The target is an SRPBCC domain-containing protein from a Leptospiraceae bacterium, possibly just one domain of it. The site is a patch of helices, strands and loops where hydrophobic side chains lie among acidic ones, and the binder is a 64-residue minibinder with two helices.

Target sequence: MEKSQTLFRRADEIKDIEHVITVRASIVDAFEALTVPAIMDEWGGGPARVQARPNGRYSLWDGDVVGTVKEVEYPRLIVHSFREISWDDAYLDSIVTWTLEETERGTRITLQHTGLPTRRLREIHDEMWAESFLGPLKVHLEGS

Starting binder: DEEREKIIAKIKAKLEKLKKKMEEAEKEKKKSGNGRRLARLIRRYAAYYIFLLFMLEYVLGPEQ

The predicted pose of the binder on its target:
């Protein structure tokens, strides 16, 4: 019997957000679209600042979203913290994890967003990722 | 409260500014031979605009 409990335990920890998309682009192109500020500025995250290394800066939309890079495994993983300028100072930063996997026709991108401070923020961000970020990202990566 | 109202005003100002930028870029796209660059710029502004709408939805709701 497979260890499906481990997978369900990770899924059970998600009262949090998970999105999976596939893109017809290489894993390197996908990783760079998430981590290279000049590229992010082209498709939707700009003005962006990303130093893709542990303790590097992370910001989107000229600081409306800020965080710190926690972990990088080029070209398949970046983890960064996340908060919006409008969040109560008492809220702890949340964590965003981007996992990239090669597929036969491109790349599977998994976004996980954990530690959002309220259920309402989780519900809002679930929709926000799909509409304001992942859609434009896929269009950018597939438009060449 | 007063901080919440300031945040709302800032978001609304950014939304209006982005809307004008998208309108200006769309007009320039019709005149310019640089249509691909301007189309990318419009998509970038639209993504940010949508993000700001979600920020505003949160701030306007029953709890911060």
């Amino acid at each position: 019997m497979e260890k499906s409990q481990t997978l369900f335990r990770r899924a059970d920890e998600i009262k949090d957000i998970e999105h999976v998309i596939t893109v017809r682009a290489s894993i390197v192109d996908a990783f760079e679209a998430l981590t290279v500020p000049a590229i992010m500025d082209e498709w939707g995250g700009g003005p962006a600042r990303v130093q893709a290394r542990p303790n590097g800066r992370y910001s989107l939309w000229d600081g409306d979203v800020v965080g710190t890079v926690k972990e990088v495994e080029y070209p398949r993983l970046i983890v960064h913290s996340f908060r919006e300028i409008s969040w109560d100072d008492a809220y702890l930063d949340s964590i965003v994890t981007w996992t990239l996997e090669e597929t036969e026709r491109g790349t599977r991108i998994t976004l996980q967003h954990t530690g959002l401070p309220t259920r309402r923020l989780r519900e809002i961000h679930d929709e926000m990722w799909a509409e304001s970020f992942l859609g434009p990202l896929k269009v950018h990566l597939e438009g060449s | 409260d007063e901080e919440r109202e300031k945040i709302i005003a800032k978001i609304k100002a950014k939304l209006e500014k982005l809307k004008k930028k998208m309108e200006e870029a769309e007009k320039e796209k019709k005149k310019s031979g640089n249509g691909r660059r301007l189309a990318r710029l419009i998509r970038r502004y639209a993504a940010y605009y949508i993000f700001l709408l979600f920020m505003l939805e949160y701030v306007l709701g029953p709890e911060q």

All structures and binding outcomes here are computed, not measured. The binder's second helix supplies most of the initial interface, running from target Asp41 past Trp61 and Met128 to Arg120. Each mutant is made from, and compared with, the best design so far, called the working design.

Problem: Does F51Y/F54M impair predicted binding?

Solution: Yes, it does. Binder Phe51 packs against target Trp61, Asp64, Val65, Glu84 and Met128. Tyrosine adds a hydrogen bond to target His125 but leaves Asp64 and Val65, while binder Met54 loses phenylalanine's contacts with target Met128 and Glu131. The binder shifts, and the new bond apparently cannot compensate.

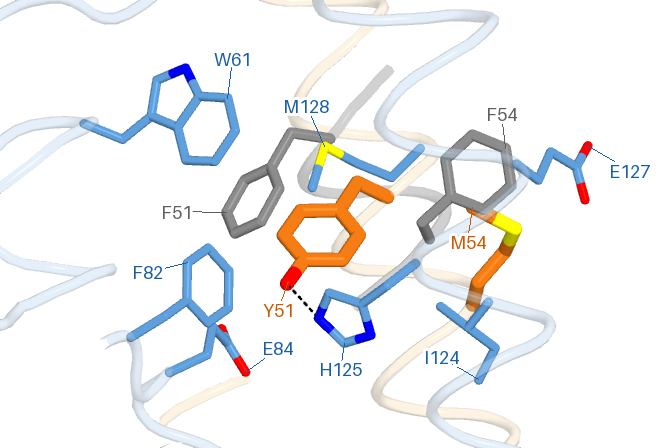
F51Y/F54M near target Trp61, His125 and Met128, with old side chains gray, new ones orange and target residues blue. Dashes in these pictures mark polar contacts in a single prediction; a bond that most other predictions lack is treated as absent in the text.

Problem: Is Y48S/F54V a predicted upgrade over the working design?

Solution: No, it is a large downgrade, with no reliable bound structure. Binder Tyr48 packs on target Trp61 and hydrogen-bonds to its backbone and to Asp64; binder Phe54 covers target Ile124 and Met128. Serine and valine are probably too short for these jobs.

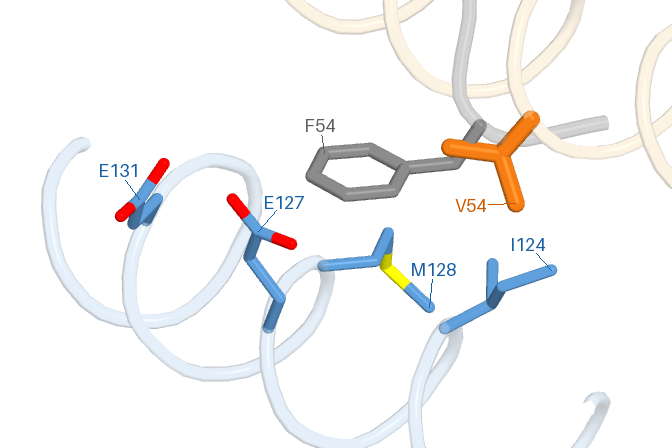
F54V beside target Ile124, Glu127, Met128 and Glu131.

Problem: Predict the consequence of I50S/M55F for target engagement.

Solution: Probably much weaker engagement, and the binder's placement becomes uncertain. Binder Ile50 rests on target Glu131 and Ser132, and binder Met55 on target Asp64. Serine may leave a gap, or the rigid ring may fit poorly.

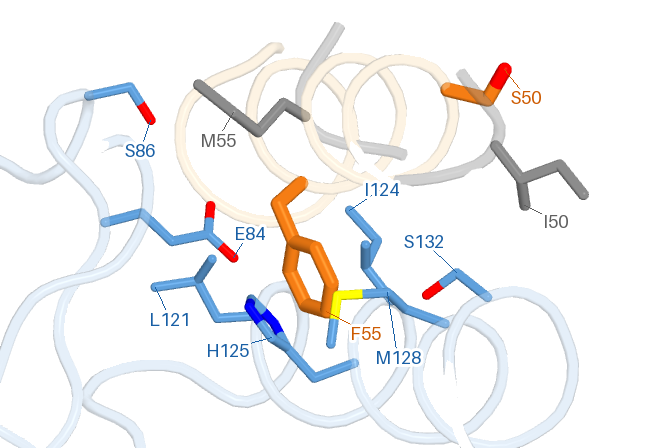
I50S/M55F laid onto the earlier pose, near target Glu84, Met128 and Ser132.

Problem: Does R44K/L53Q impair predicted binding?

Solution: No, it improves it, and this mutant becomes the working design. Binder Lys44 keeps arginine's positive charge and hydrogen bond to the backbone of target Asp41. Neither residue at binder position 53 steadily touches the target. Binder Gly61 and Pro62 gain contacts with target Arg120, which may help, but neither mutation can be credited alone.

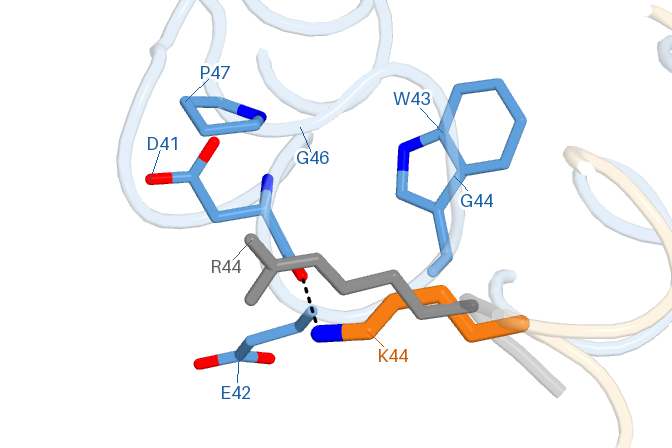
R44K beside target Asp41, Glu42 and Trp43.

Problem: Is K44P/F51L an upgrade for predicted binding?

Solution: No, it is a steep downgrade, without a dependable pose. Proline cannot replace binder Lys44's bond to target Asp41 and tends to break helices. Leucine probably fills less of the space between target Trp61 and Met128.

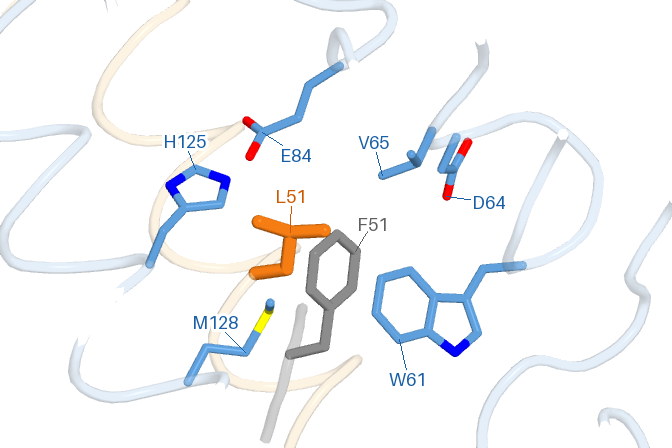
F51L among target Trp61, Val65 and Met128.

Problem: Predict how Y48G/L60K affects engagement.

Solution: Probably far weaker engagement; the complex cannot be modelled with confidence. Binder Leu60 has no steady target contact, so suspicion falls on glycine, which removes the ring and hydroxyl facing target Trp61 and Asp64 and may loosen the helix.

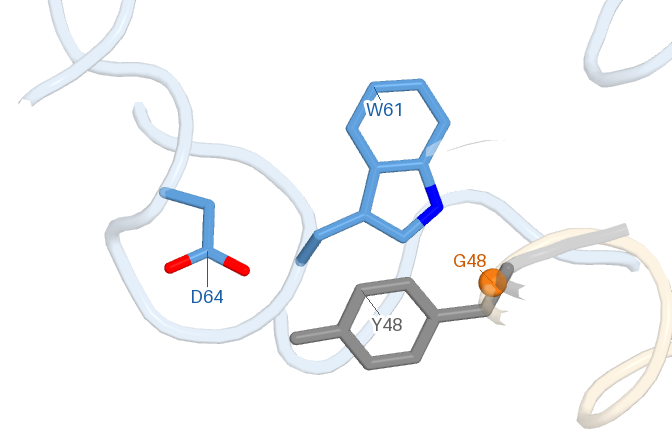
Y48G beside target Trp61 and Asp64.

Problem: Does M55L/Y58A impair predicted binding?

Solution: No, binding is left about the same, and the working design stays. Binder Ala58 gives up tyrosine's packing on target Trp87, Leu121 and Ile124 and its hydrogen bond to Tyr91, but keeps the backbone bond to Arg120. Binder Leu55 packs on target Asp64 and Glu84, which methionine now only grazes. Gains may offset losses, or the ring may be dispensable.

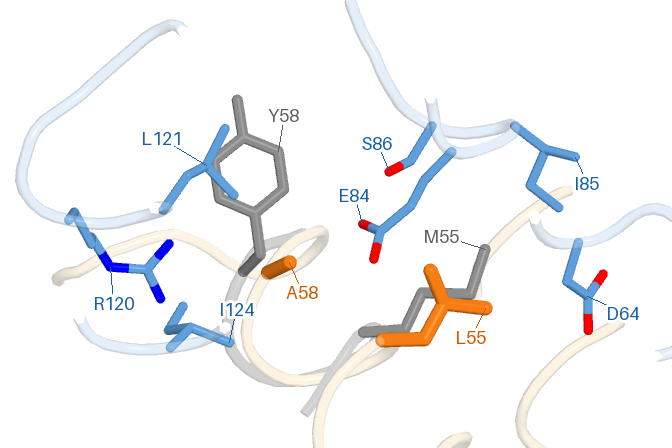
M55L/Y58A near target Asp64, Glu84, Arg120 and Leu121.

Problem: Is K44L/F51N a predicted upgrade?

Solution: No, it is a severe downgrade, with no convincing pose. Leucine's side chain cannot hydrogen-bond to target Asp41, and small, polar asparagine seems ill suited to target Trp61, Val65 and Met128.

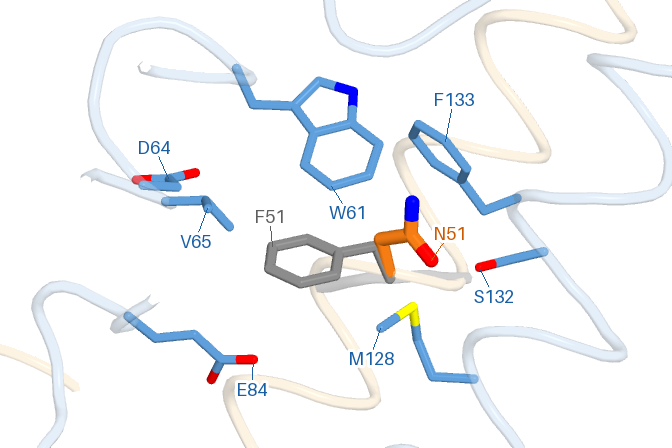
F51N laid onto the earlier pose, among target Trp61, Val65 and Met128.

Problem: Predict the consequence of F51K/Y58D for engagement.

Solution: Probably much weaker engagement. Binder Lys51 forms a salt bridge with target Glu84 but loses contact with Asp64 and Val65. Binder Asp58 only brushes target Leu121 and loses the backbone bond to Arg120. Placing charges against hydrophobic surfaces likely costs more than the bridge returns.

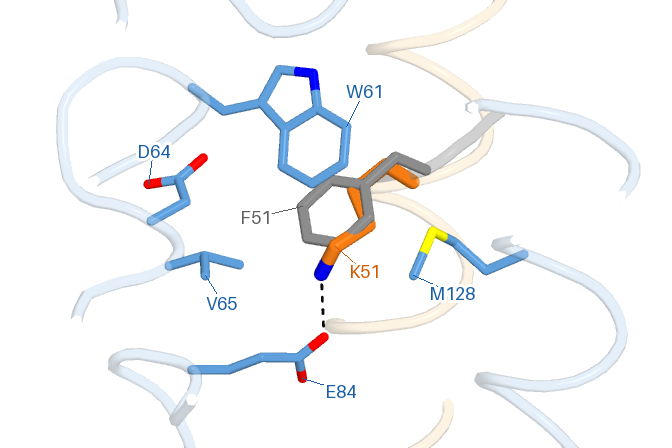
F51K near target Trp61, Glu84 and Met128.

Problem: Does Y48Q/M55E impair predicted binding?

Solution: Yes, severely, leaving no trustworthy pose. Glutamine can hydrogen-bond but offers target Trp61 no ring. Glutamate at binder position 55 would sit near target Asp64 and Glu84, which probably repel it.

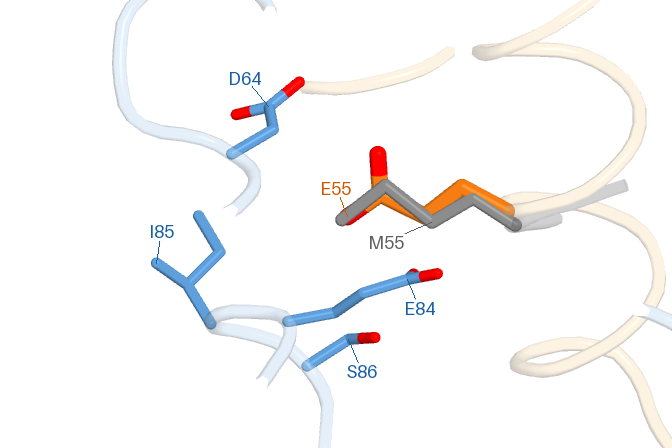
M55E near target Asp64, Glu84, Ile85 and Ser86.

Problem: Is F54N/M55Q an upgrade for predicted binding?

Solution: No, it is a large downgrade, and the binder finds no settled position. Both side chains turn polar. Binder Met55 makes only light contact, so losing Phe54's cover over target Ile124 and Met128 is the likelier cause.

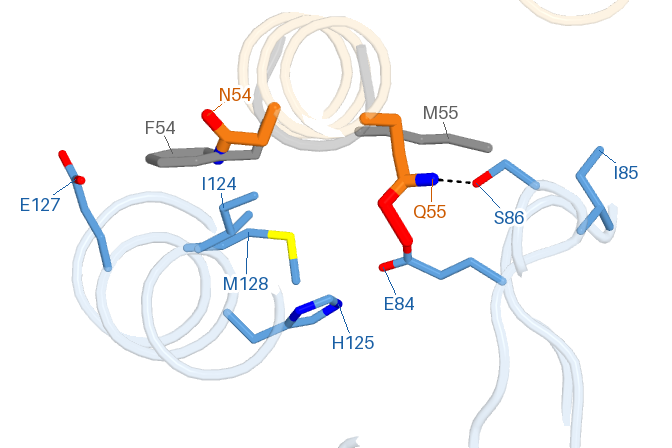
F54N/M55Q near target Glu84, Ile124 and Met128.

Problem: Predict how Y48V/L52H affects engagement.

Solution: Probably far weaker engagement, with the pose in doubt. Valine is hydrophobic but lacks binder Tyr48's reach and hydroxyl. Binder Leu52 scarcely meets target Asp64, though histidine there may add to the harm.

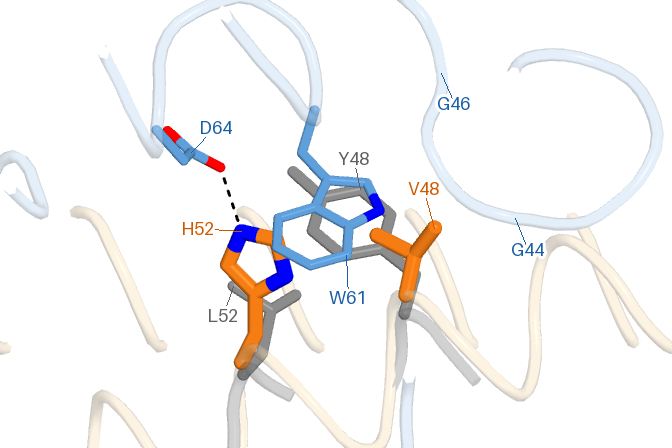
Y48V/L52H near target Gly44, Trp61 and Asp64.

Problem: Does E57A/G61H impair predicted binding?

Solution: No, it improves it, and both mutations join the working design. Binder Ala57 has only faint contact with target Arg120, whereas glutamate bonded to it through the backbone and packed on Ile124. Binder His61 keeps glycine's backbone bond to that arginine, and binder Tyr58 trades its own for packing. These contacts do not clearly explain the gain.

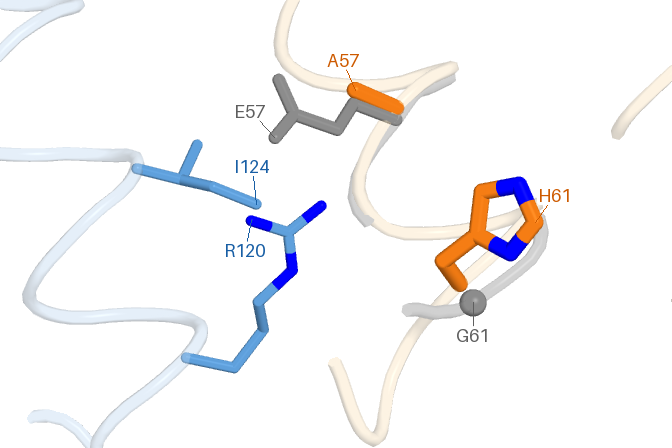
E57A/G61H beside target Arg120 and Ile124.

Problem: Is F51L/A57N a predicted upgrade?

Solution: No, it is a major downgrade. Binder Asn57 hydrogen-bonds to target Arg120, but binder Leu51 reaches only target Trp61 and Met128, abandoning Asp64, Val65 and Glu84. Binder Tyr48 also loses its bond to the backbone of target Trp61. The missing ring is the likely cause, in line with the other substitutions at 51.

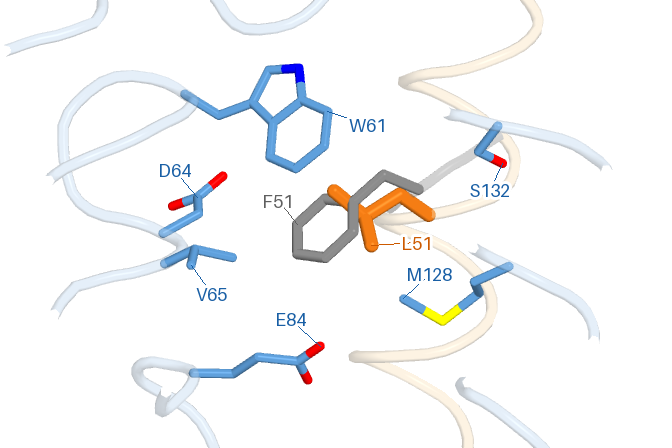
F51L among target Trp61, Asp64, Val65, Glu84 and Met128.

Problem: Predict the consequence of I7M/K10Y for engagement.

Solution: Probably stronger engagement, and this becomes the working design. On the binder's first helix, Met7 keeps isoleucine's contact with target Ser86 and adds Ile85. Binder Tyr10, replacing a lysine without steady contact, packs on target Asp64 and Ile85 and hydrogen-bonds to Asp64. Binder Lys14 gains a salt bridge to target Asp62. Together these plausibly broaden the interface.

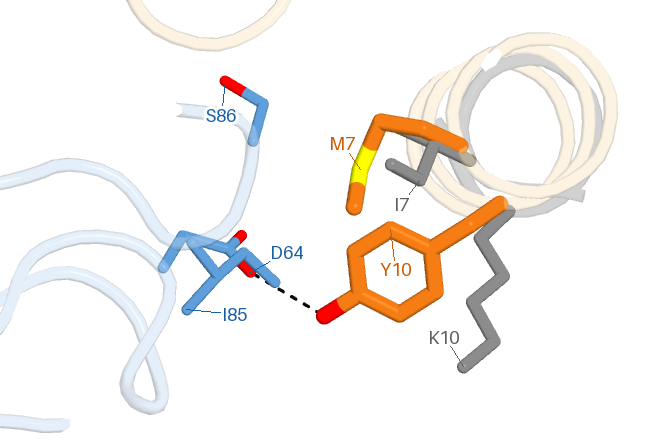
I7M/K10Y beside target Asp64, Ile85 and Ser86.

Problem: Does K27A/M55L impair predicted binding?

Solution: Yes, so the working design is kept. Binder position 27 has no steady target contact before or after. Binder Met55 now packs on target Ile85, whereas leucine meets Glu84, and binder Ala47 loses target Gly44 and Pro136. Since M55L also appears in a neutral mutant, any cost may depend on its neighbors.

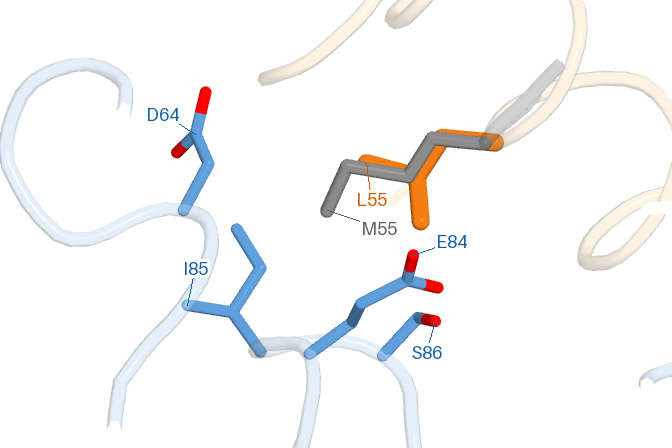
M55L near target Asp64, Glu84, Ile85 and Ser86.

The best design carries I7M/K10Y/R44K/L53Q/E57A/G61H. Its modelled interface is confident, and it is predicted to bind far better than the start.

Final binder: DEEREKMIAYIKAKLEKLKKKMEEAEKEKKKSGNGRRLARLIRKYAAYYIFLQFMLAYVLHPEQ

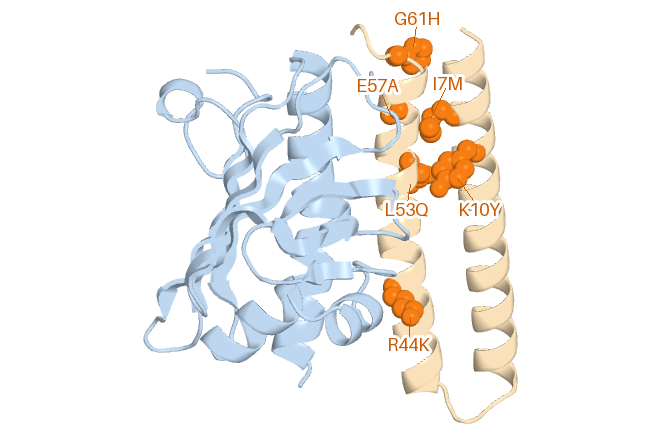
The final complex, with the target pale blue, the binder pale orange and side chains that differ from the start as orange spheres.

The predictions favor an aromatic core on the binder's second helix: Tyr48 against target Trp61 and Asp64, Phe51 between target Trp61, Val65 and Met128, and Phe54 over target Ile124 and Met128. Around it, they favor hydrophobic binder residues at 50 and 55, a hydrogen-bond donor such as Lys44 facing target Asp41, and backbone bonds from binder Ala57 and His61 to target Arg120. On the first helix, Met7, Tyr10 and Lys14 extend coverage to target Ile85, Asp64 and Asp62.

Mutations come in pairs, so individual roles remain inferences. Still, the predictions argue against shrinking the core aromatics or making them polar, even for a new hydrogen bond or salt bridge. They also discourage acidic side chains at binder positions 55 and 58, and proline or glycine in the contacting helix.